# Tuning a minibinder against an actinomycete NYN domain protein

The target, an NYN domain-containing protein from Actinomycetes: MTRKTCPNGAPPARGLRGRTLYLVDIENMVGNSAPTCSEVTQAERRIHAAVPPCAGDHTVVAASHHNALAMIYGWTGTAQRKMRSGIDGADLALLEAVTDISWIAERYRRVVVASGDHAFTFAVASLRTAGVEVIVIRPDVGLSSALRRAAGPNVVALGSRIPSNVINLFTHTKDAA

The starting binder, 65 residues long: MKRKGYERKDGSHLLEEIEDGIVNVTYLDKDGLVQYDLEKPEDKEKIQKMIDDFKKDAVLIFKQN

The predicted pose of the binder on its target:
């Protein structure tokens, strides 16, 4: 009999390494310094469409104090929520989750960085060197050249792109909203 | 997972995440955000009392099933 189970009858340890860790910079992904709850929910949907979550995945979301309400109510999935203001505050809060590279590498196969900010550059490089797959989800507002270089080919766009002039044509009709 | 959000007059918020009982709570005011993990047995009773006390003076403003 081939080894479908461990010798003592326990299932093989698949390990936590099959899981994905998402690091989400809410404001960067929305492309708005004052996102609404609805815009945060839309960003969540677009992020999950780009890289679909599985059971056991973990998410850390971050925003400034001004946008904390939009974050806590707008992000509908399970997440650890971090509030941090100041220059690169959300980025720094997210980077705390991956300070211990080896600990992450033992527990996650993949880290998704939902931010285009250069602040993630060294973390992305370090994670990849440790053998962790890293995907950077490029927000509409852009991706820093340093982060693009660190991510290499592992950049995914945030949803489909519809040209601005086409969008304006579809939204030119009078809305009651 | 069900989610319920409450607001006090001072603008603070409490968000409950519920599966089989409350499993996580997020508290937010002007100065900070704190999450409580109610799946940890330590301090669970104290955290639940804090939640109940918050709700006495709060309005349910958000509900997601």
């Amino acid at each position: 009999m081939t080894r479908k189970t461990c010798p003592n009858g326990a299932p093989p340890a698949r390990g936590l390494r099959g899981r994905t860790l998402y690091l989400v910079d809410i404001e960067n992904m929305v492309g708005n310094s004052a996102p609404t709850c609805s815009e945060v929910t839309q960003a969540e949907r677009r992020i999950h469409a780009a890289v679909p979550p599985c059971a056991g995945d973990h998410t850390v979301v971050a925003a400034s104090h001004h946008n904390a309400l939009a974050m806590i109510y707008g992000w509908t999935g399970t997440a650890q929520r971090k509030m941090r203001s100041g220059i690169d505050g959300a980025d720094l809060a997210l980077l705390e989750a991956v300070t211990d590279i080896s600990w992450i590498a033992e527990r996650y196969r993949r880290v998704v960085v939902a931010s285009g900010d250069h602040a993630f550059t060294f973390a992305v490089a370090s994670l990849r060197t440790a053998g962790v797959e890293v995907i950077v989800i490029r927000p509409d507002v852009g991706l820093s050249s340093a982060l693009r270089r660190a991510a290499g080919p592992n950049v995914v766009a945030l949803g489909s792109r519809i040209p601005s002039n086409v969008i304006n044509l579809f939204t030119h009709t009078k809305d009651a909203a | 997972m069900k989610r319920k959000g409450y607001e006090r007059k001072d603008g603070s918020h409490l968000l409950e995440e519920i599966e089989d009982g409350i499993v996580n709570v997020t508290y937010l005011d002007k100065d900070g955000l704190v999450q409580y993990d109610l799946e940890k047995p330590e301090d669970k009773e104290k955290i639940q009392k804090m939640i109940d006390d918050f709700k006495k003076d709060a309005v349910l403003i958000f509900k997601q099933n």

The site centered on the target's helical residues Ala68, Leu69, Ile72 and Tyr73, the following loop around Thr76, and a strand bearing Arg81 and Met83. The binder faced it with five strands.

Nothing was measured in a lab: every structure and outcome here was computed. Each round swapped binder residues in the parent sequence, the best design up to that point.

## Round 1

Tyrosine 6 went to leucine, histidine 13 to aspartate and phenylalanine 62 to tryptophan. All three had touched the target's Tyr73: Tyr6 faintly, Phe62 by packing, and His13 by packing and hydrogen bonding, while also meeting the target's Leu69.

When these swaps were modeled, the complex was greatly destabilized. No reliable pose emerged, so none could be blamed individually.

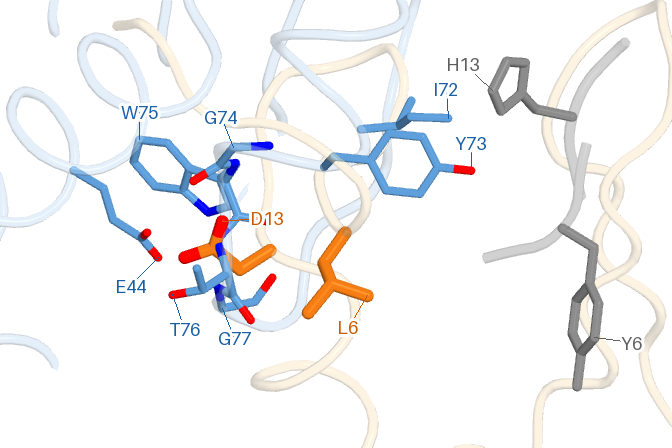
Histidine 13 to aspartate and tyrosine 6 to leucine near the target's Ile72 and Tyr73, with old side chains gray, new ones orange and target residues blue. Only one of the repeated predictions is pictured each time, with dashes for its possible hydrogen bonds; the text counts only contacts that most of the models share.

## Round 2

Glutamine 35 became asparagine. It had hydrogen-bonded to the target's backbone at Ala79 and Arg81 and packed against Gln80 and Arg81.

The variant was predicted to bind less strongly. Asn35 kept the packing and the Arg81 bond but lost the Ala79 bond, suggesting that an amide one carbon shorter could not span both. New contacts from the binder's Met1 and Arg3 did not compensate.

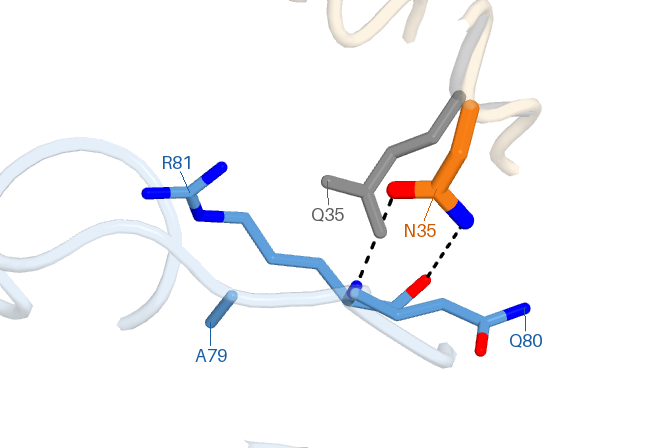
Glutamine 35 to asparagine beside the target's Ala79, Gln80 and Arg81.

## Round 3

Lysine 63, which had no lasting target contact, became glutamate.

We'd expect this variant to bind more strongly than the parent sequence, and it was carried forward. Glu63 only grazed the target's Asn168. The charge reversal may have suited the target's nearby basic residues, but no salt bridge appeared to support that.

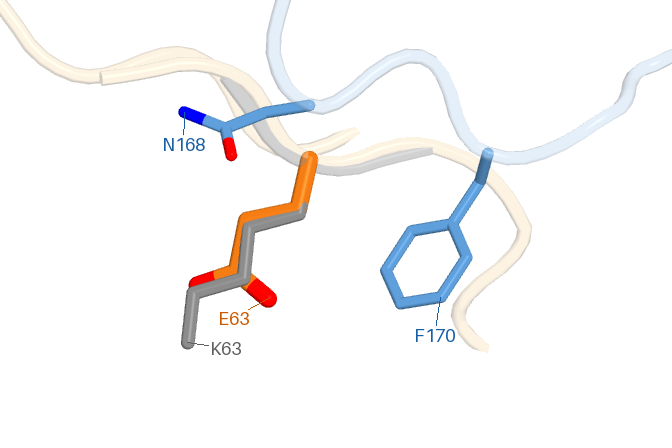
Lysine 63 to glutamate near the target's Asn168 and Phe170.

## Round 4

Phenylalanine 62, which rested against the target's Tyr73, became tryptophan, this time alone.

In the model, the complex was destabilized. Yet Trp62 kept that contact and reached the target's Cys37, Thr171 and Thr173, while the binder's Glu63 gained bonds to the target's His172 and Lys174. Accommodating the larger ring may have cost more than these contacts returned.

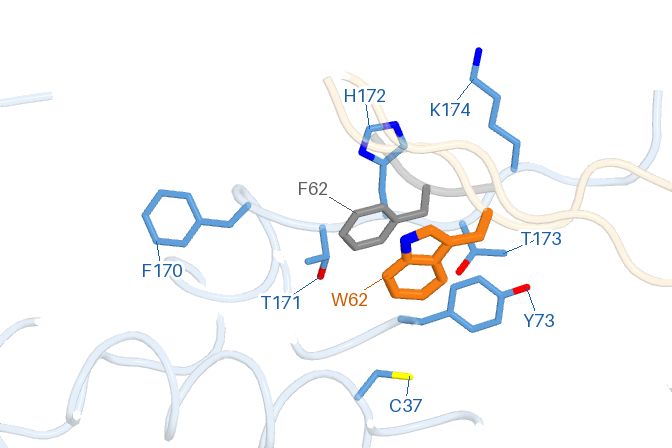
Phenylalanine 62 to tryptophan among the target's Cys37, Tyr73, Thr171 and Thr173.

## Round 5

Histidine 13 went to leucine, leucine 33 to valine and glutamine 64 to glutamate. On the target, His13 had engaged Leu69 and Tyr73, Leu33 had packed against Arg81 and Met83, and Gln64 had brushed Thr76, Val166 and Asn168.

The variant was predicted to bind far less strongly, and its placement was uncertain. Leucine cannot make histidine's hydrogen bond, though either other swap might have been responsible.

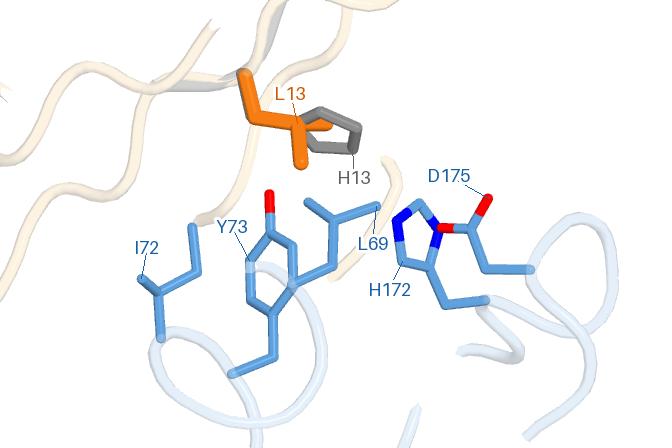
Histidine 13 to leucine near the target's Leu69, Ile72 and Tyr73.

## Round 6

Asparagine 24 went to serine, isoleucine 47 to alanine and leucine 60 to glutamine. Asn24 had skimmed the target's Arg81; the others, in the helix and fifth strand, made no persistent target contact.

Expected binding was stronger, and all three swaps joined the parent sequence. None of the new residues held a target contact, and the binder's Gln35 lost its packing while keeping its hydrogen bonds. The contacts did not explain the gain.

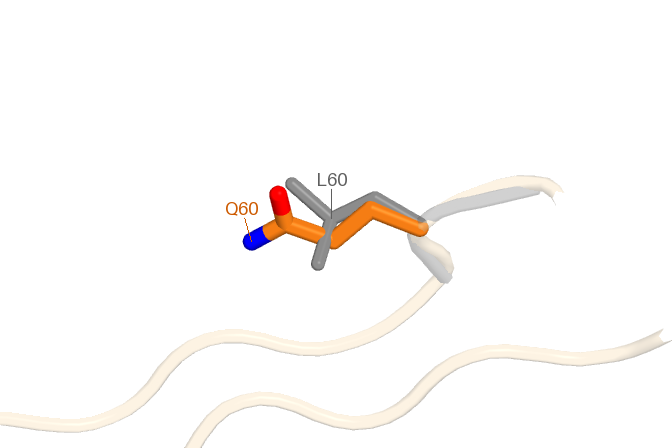
Leucine 60 to glutamine, with no target residue close enough to draw.

## Round 7

Arginine 3 became glutamine. It had hydrogen-bonded to the target's backbone at Ile72 and Tyr73 and lain against Thr76, despite the like charge of Arg81 nearby.

When this swap was modeled, the complex was sharply destabilized. Gln3 bonded to the target's Thr76 backbone instead, and the binder's Thr26 and Leu28 lost contacts with the target's Arg81 and Met83, respectively. Arginine's long reach and multiple donors likely suited the carbonyls at the helix's end.

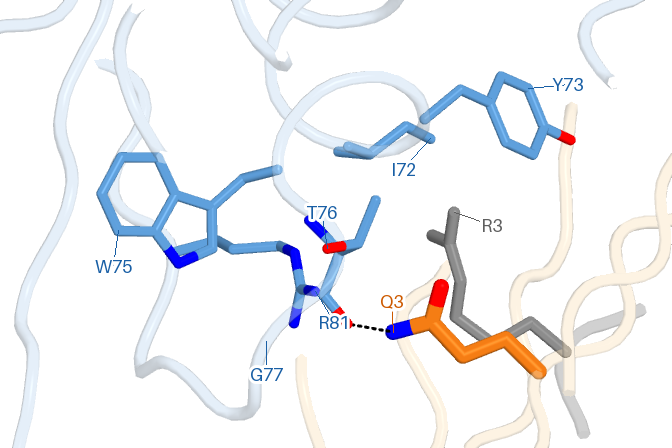
Arginine 3 to glutamine beside the target's Ile72, Tyr73 and Thr76.

## Round 8

Leucine 15 went to serine, leucine 28 to valine and glutamine 35 to leucine. Leu15 had covered the target's Ile72 and Tyr73, Leu28 its Ala68, Leu69, Ile72 and Met83, and Gln35 had bonded to its backbone.

The variant was predicted to bind much more weakly, with no dependable pose. Shrinking two hydrophobic side chains and removing an amide plausibly undermined both packing and hydrogen bonding.

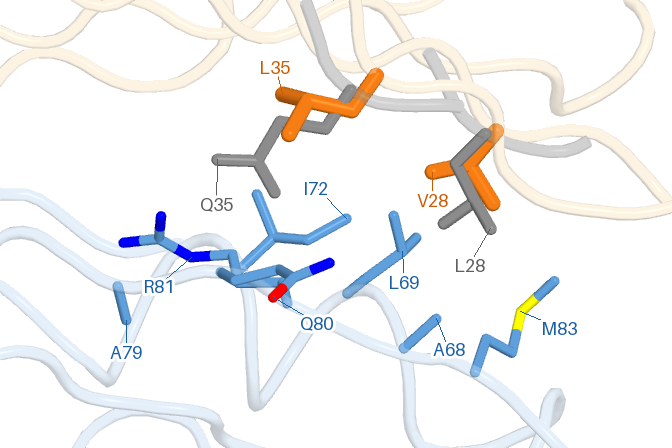
Leucine 28 to valine and glutamine 35 to leucine near the target's Leu69, Ile72 and Arg81.

## Round 9

Glycine 32, in light contact with the target's Met83, became alanine.

We'd expect stronger binding than the parent sequence's, so the swap was kept. Ala32 touched that methionine just as lightly. Replacing a flexible glycine may have steadied the fourth strand.

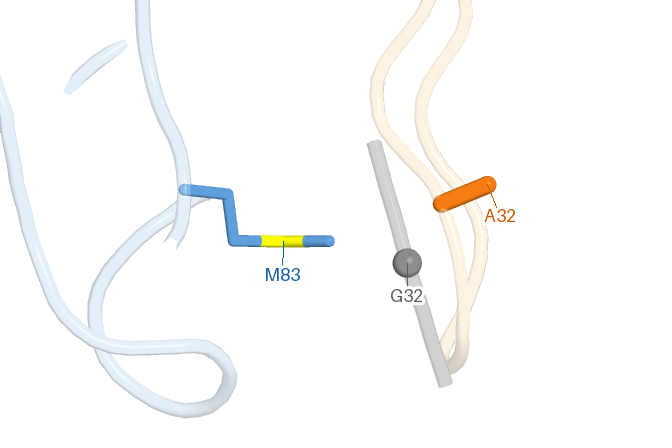
Glycine 32 to alanine near the target's Met83.

## Round 10

Leucine 15, packed against the target's Ile72 and Tyr73, became isoleucine.

The modeled complex was greatly destabilized. Ile15 kept both partners and the binder's Arg3 and Leu33 gained contacts, but its Thr26 lost the hydrogen bond to the target's Arg81. Branching closer to the backbone perhaps shifted a tight fit.

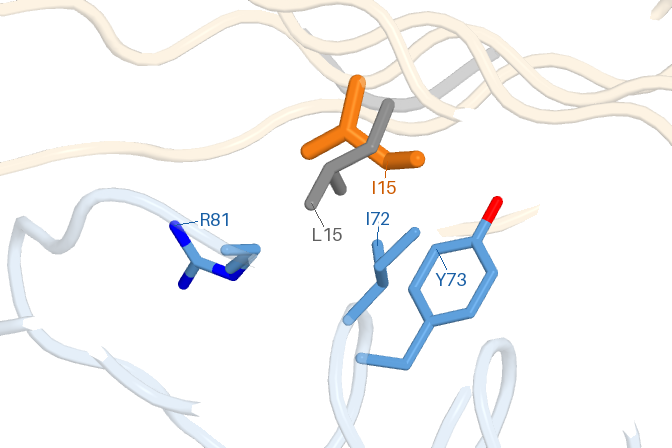
Leucine 15 to isoleucine beside the target's Ile72, Tyr73 and Arg81.

## Round 11

Glycine 5 went to leucine, tyrosine 6 to tryptophan and glutamine 64 to tryptophan. The first two had grazed the target's Tyr73, while Gln64 lay against its Thr76 and Phe170.

The variant was computed to bind far less strongly, and could not be placed reliably. All three swaps added bulk, so crowding was a possible cause.

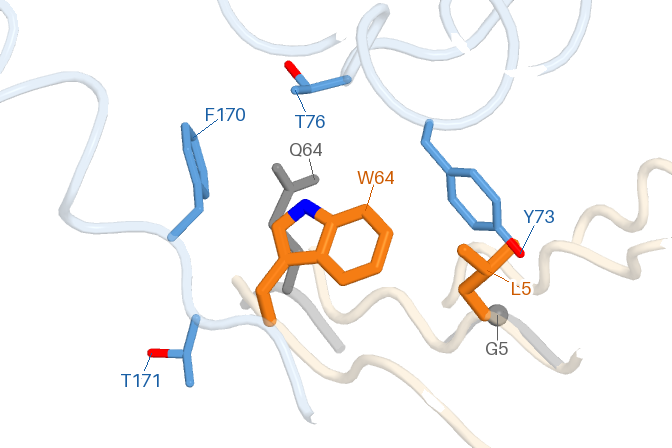
Glutamine 64 to tryptophan and glycine 5 to leucine near the target's Tyr73, Thr76 and Phe170.

## Round 12

Leucine 28, nestled among the target's Ala68, Leu69, Ile72 and Met83, became phenylalanine.

We'd expect much weaker binding than the parent sequence's. Phe28 touched the same residues, and the binder's Leu33 newly reached the target's Ile72. No lost contact explained the drop; a rigid ring may simply have fitted this patch poorly.

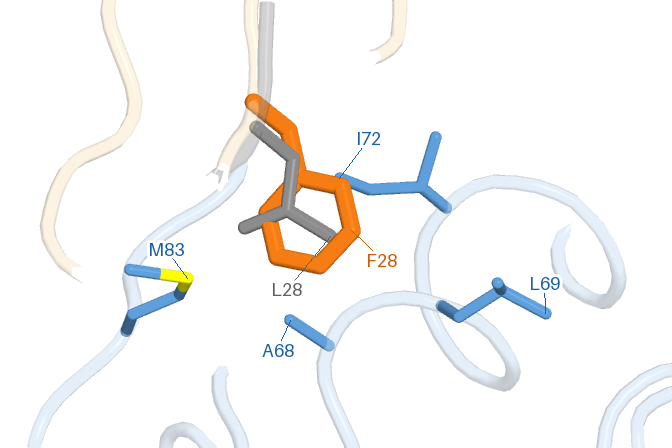
Leucine 28 to phenylalanine among the target's Ala68, Leu69, Ile72 and Met83.

## Round 13

Glutamate 17 went to leucine, glutamate 39 to arginine and phenylalanine 62 to alanine. Glu17 had formed a salt bridge with the target's Arg81, Phe62 had packed against its Tyr73, and Glu39 had no regular target partner.

When these swaps were modeled, the complex was severely destabilized. The salt bridge vanished, Ala62 met the target's Phe170 instead of Tyr73, and Arg39 stayed clear. The binder's Arg3 and Thr26 each lost a hydrogen bond too, so several losses likely combined.

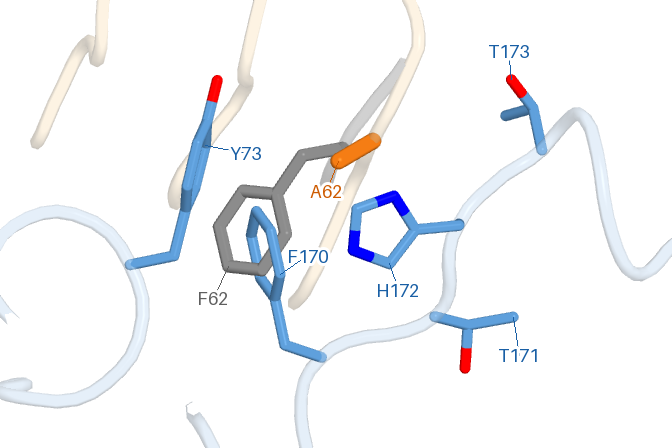
Phenylalanine 62 to alanine near the target's Tyr73 and Phe170.

## Round 14

Leucine 15 went to phenylalanine, leucine 33 to valine and glutamate 63 back to lysine. Leu15 had contacted the target's Ile72 and Tyr73, Leu33 its Arg81 and Met83, and Glu63 nothing consistently.

The variant was predicted to bind much less strongly, and no trustworthy pose was found. Reshaping two packing residues while undoing an earlier gain left the cause unresolved.

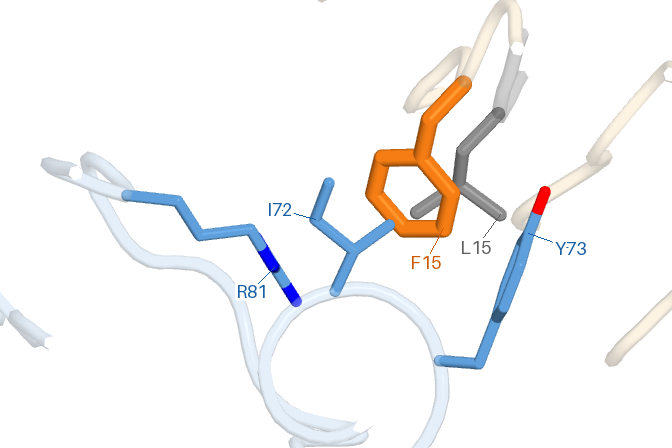
Leucine 15 to phenylalanine beside the target's Ile72, Tyr73 and Arg81.

## Round 15

Glycine 5, which just reached the target's Tyr73, became serine.

Expected binding was far weaker than the parent sequence's. Ser5 packed against that tyrosine and hydrogen-bonded to it, but the binder's Gln64 lost contact with the target's Thr76. Even a small side chain here may have pushed the partners out of position.

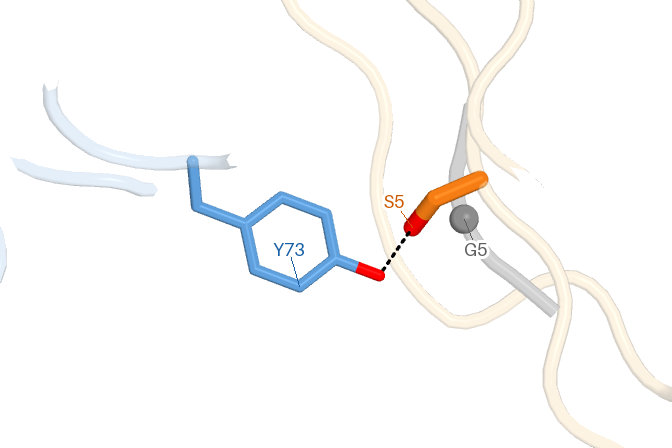
Glycine 5 to serine beside the target's Tyr73.

## Round 16

Alanine 32, at the fringe of the target's Met83, became phenylalanine.

The modeled complex was essentially unaffected, and the parent sequence stayed. Phe32 still only brushed the methionine, suggesting room for bulk but little to gain from it.

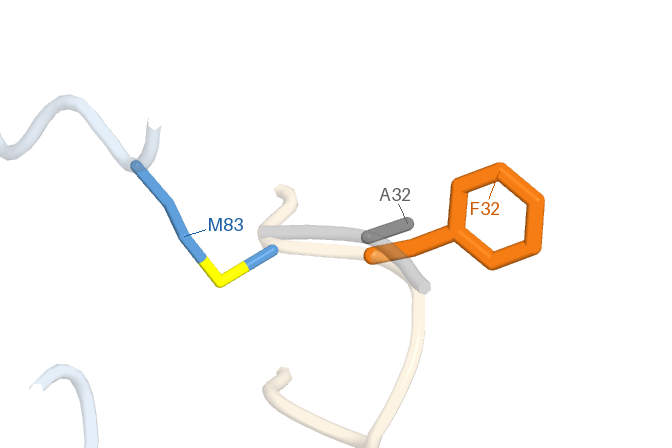
Alanine 32 to phenylalanine near the target's Met83.

## Round 17

Arginine 3, bonded to the target's backbone at Ile72 and Tyr73, became lysine.

The variant was predicted to bind less strongly. Lys3 kept the packing against the target's Thr76 but bonded to the backbone of Trp75 and Thr76 instead. Its smaller loss than glutamine's suggested that charge or length helped, while arginine's guanidinium fitted best.

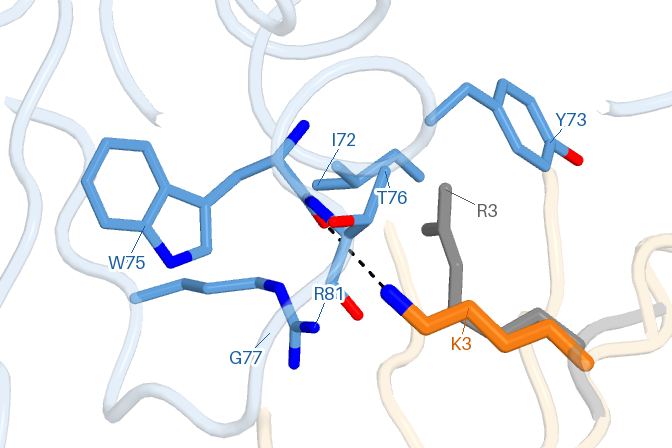
Arginine 3 to lysine near the target's Ile72, Tyr73, Trp75 and Thr76.

## What this target wants

The best design came from round 9: MKRKGYERKDGSHLLEEIEDGIVSVTYLDKDALVQYDLEKPEDKEKAQKMIDDFKKDAVQIFEQN

It carried asparagine 24 to serine, glycine 32 to alanine, isoleucine 47 to alanine, leucine 60 to glutamine and lysine 63 to glutamate. Its interface was confidently modeled, and its predicted binding was far stronger than the starting binder's.

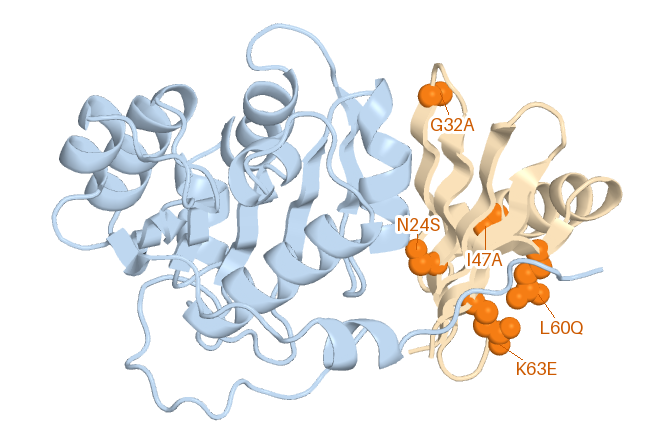
The final complex, with the target pale blue, the binder pale orange and side chains that differ from the start as orange spheres.

The predictions favored leucines at binder positions 15 and 28 over the target's hydrophobic helix face, with Phe62 against its Tyr73 and glycine at position 5 leaving room. They also favored Arg3 and Gln35, long polar side chains that reached the target's backbone. The binder's His13 at the target's Tyr73, and its Glu17, Thr26 and Leu33 around the target's Arg81, also carried the interface, though none was tested alone.

The predicted gains all came from peripheral or noncontacting positions, including glutamate at 63 and alanine at 32. The predictions argued against swaps that enlarged, shortened or rebranched the central side chains, even when they added contacts.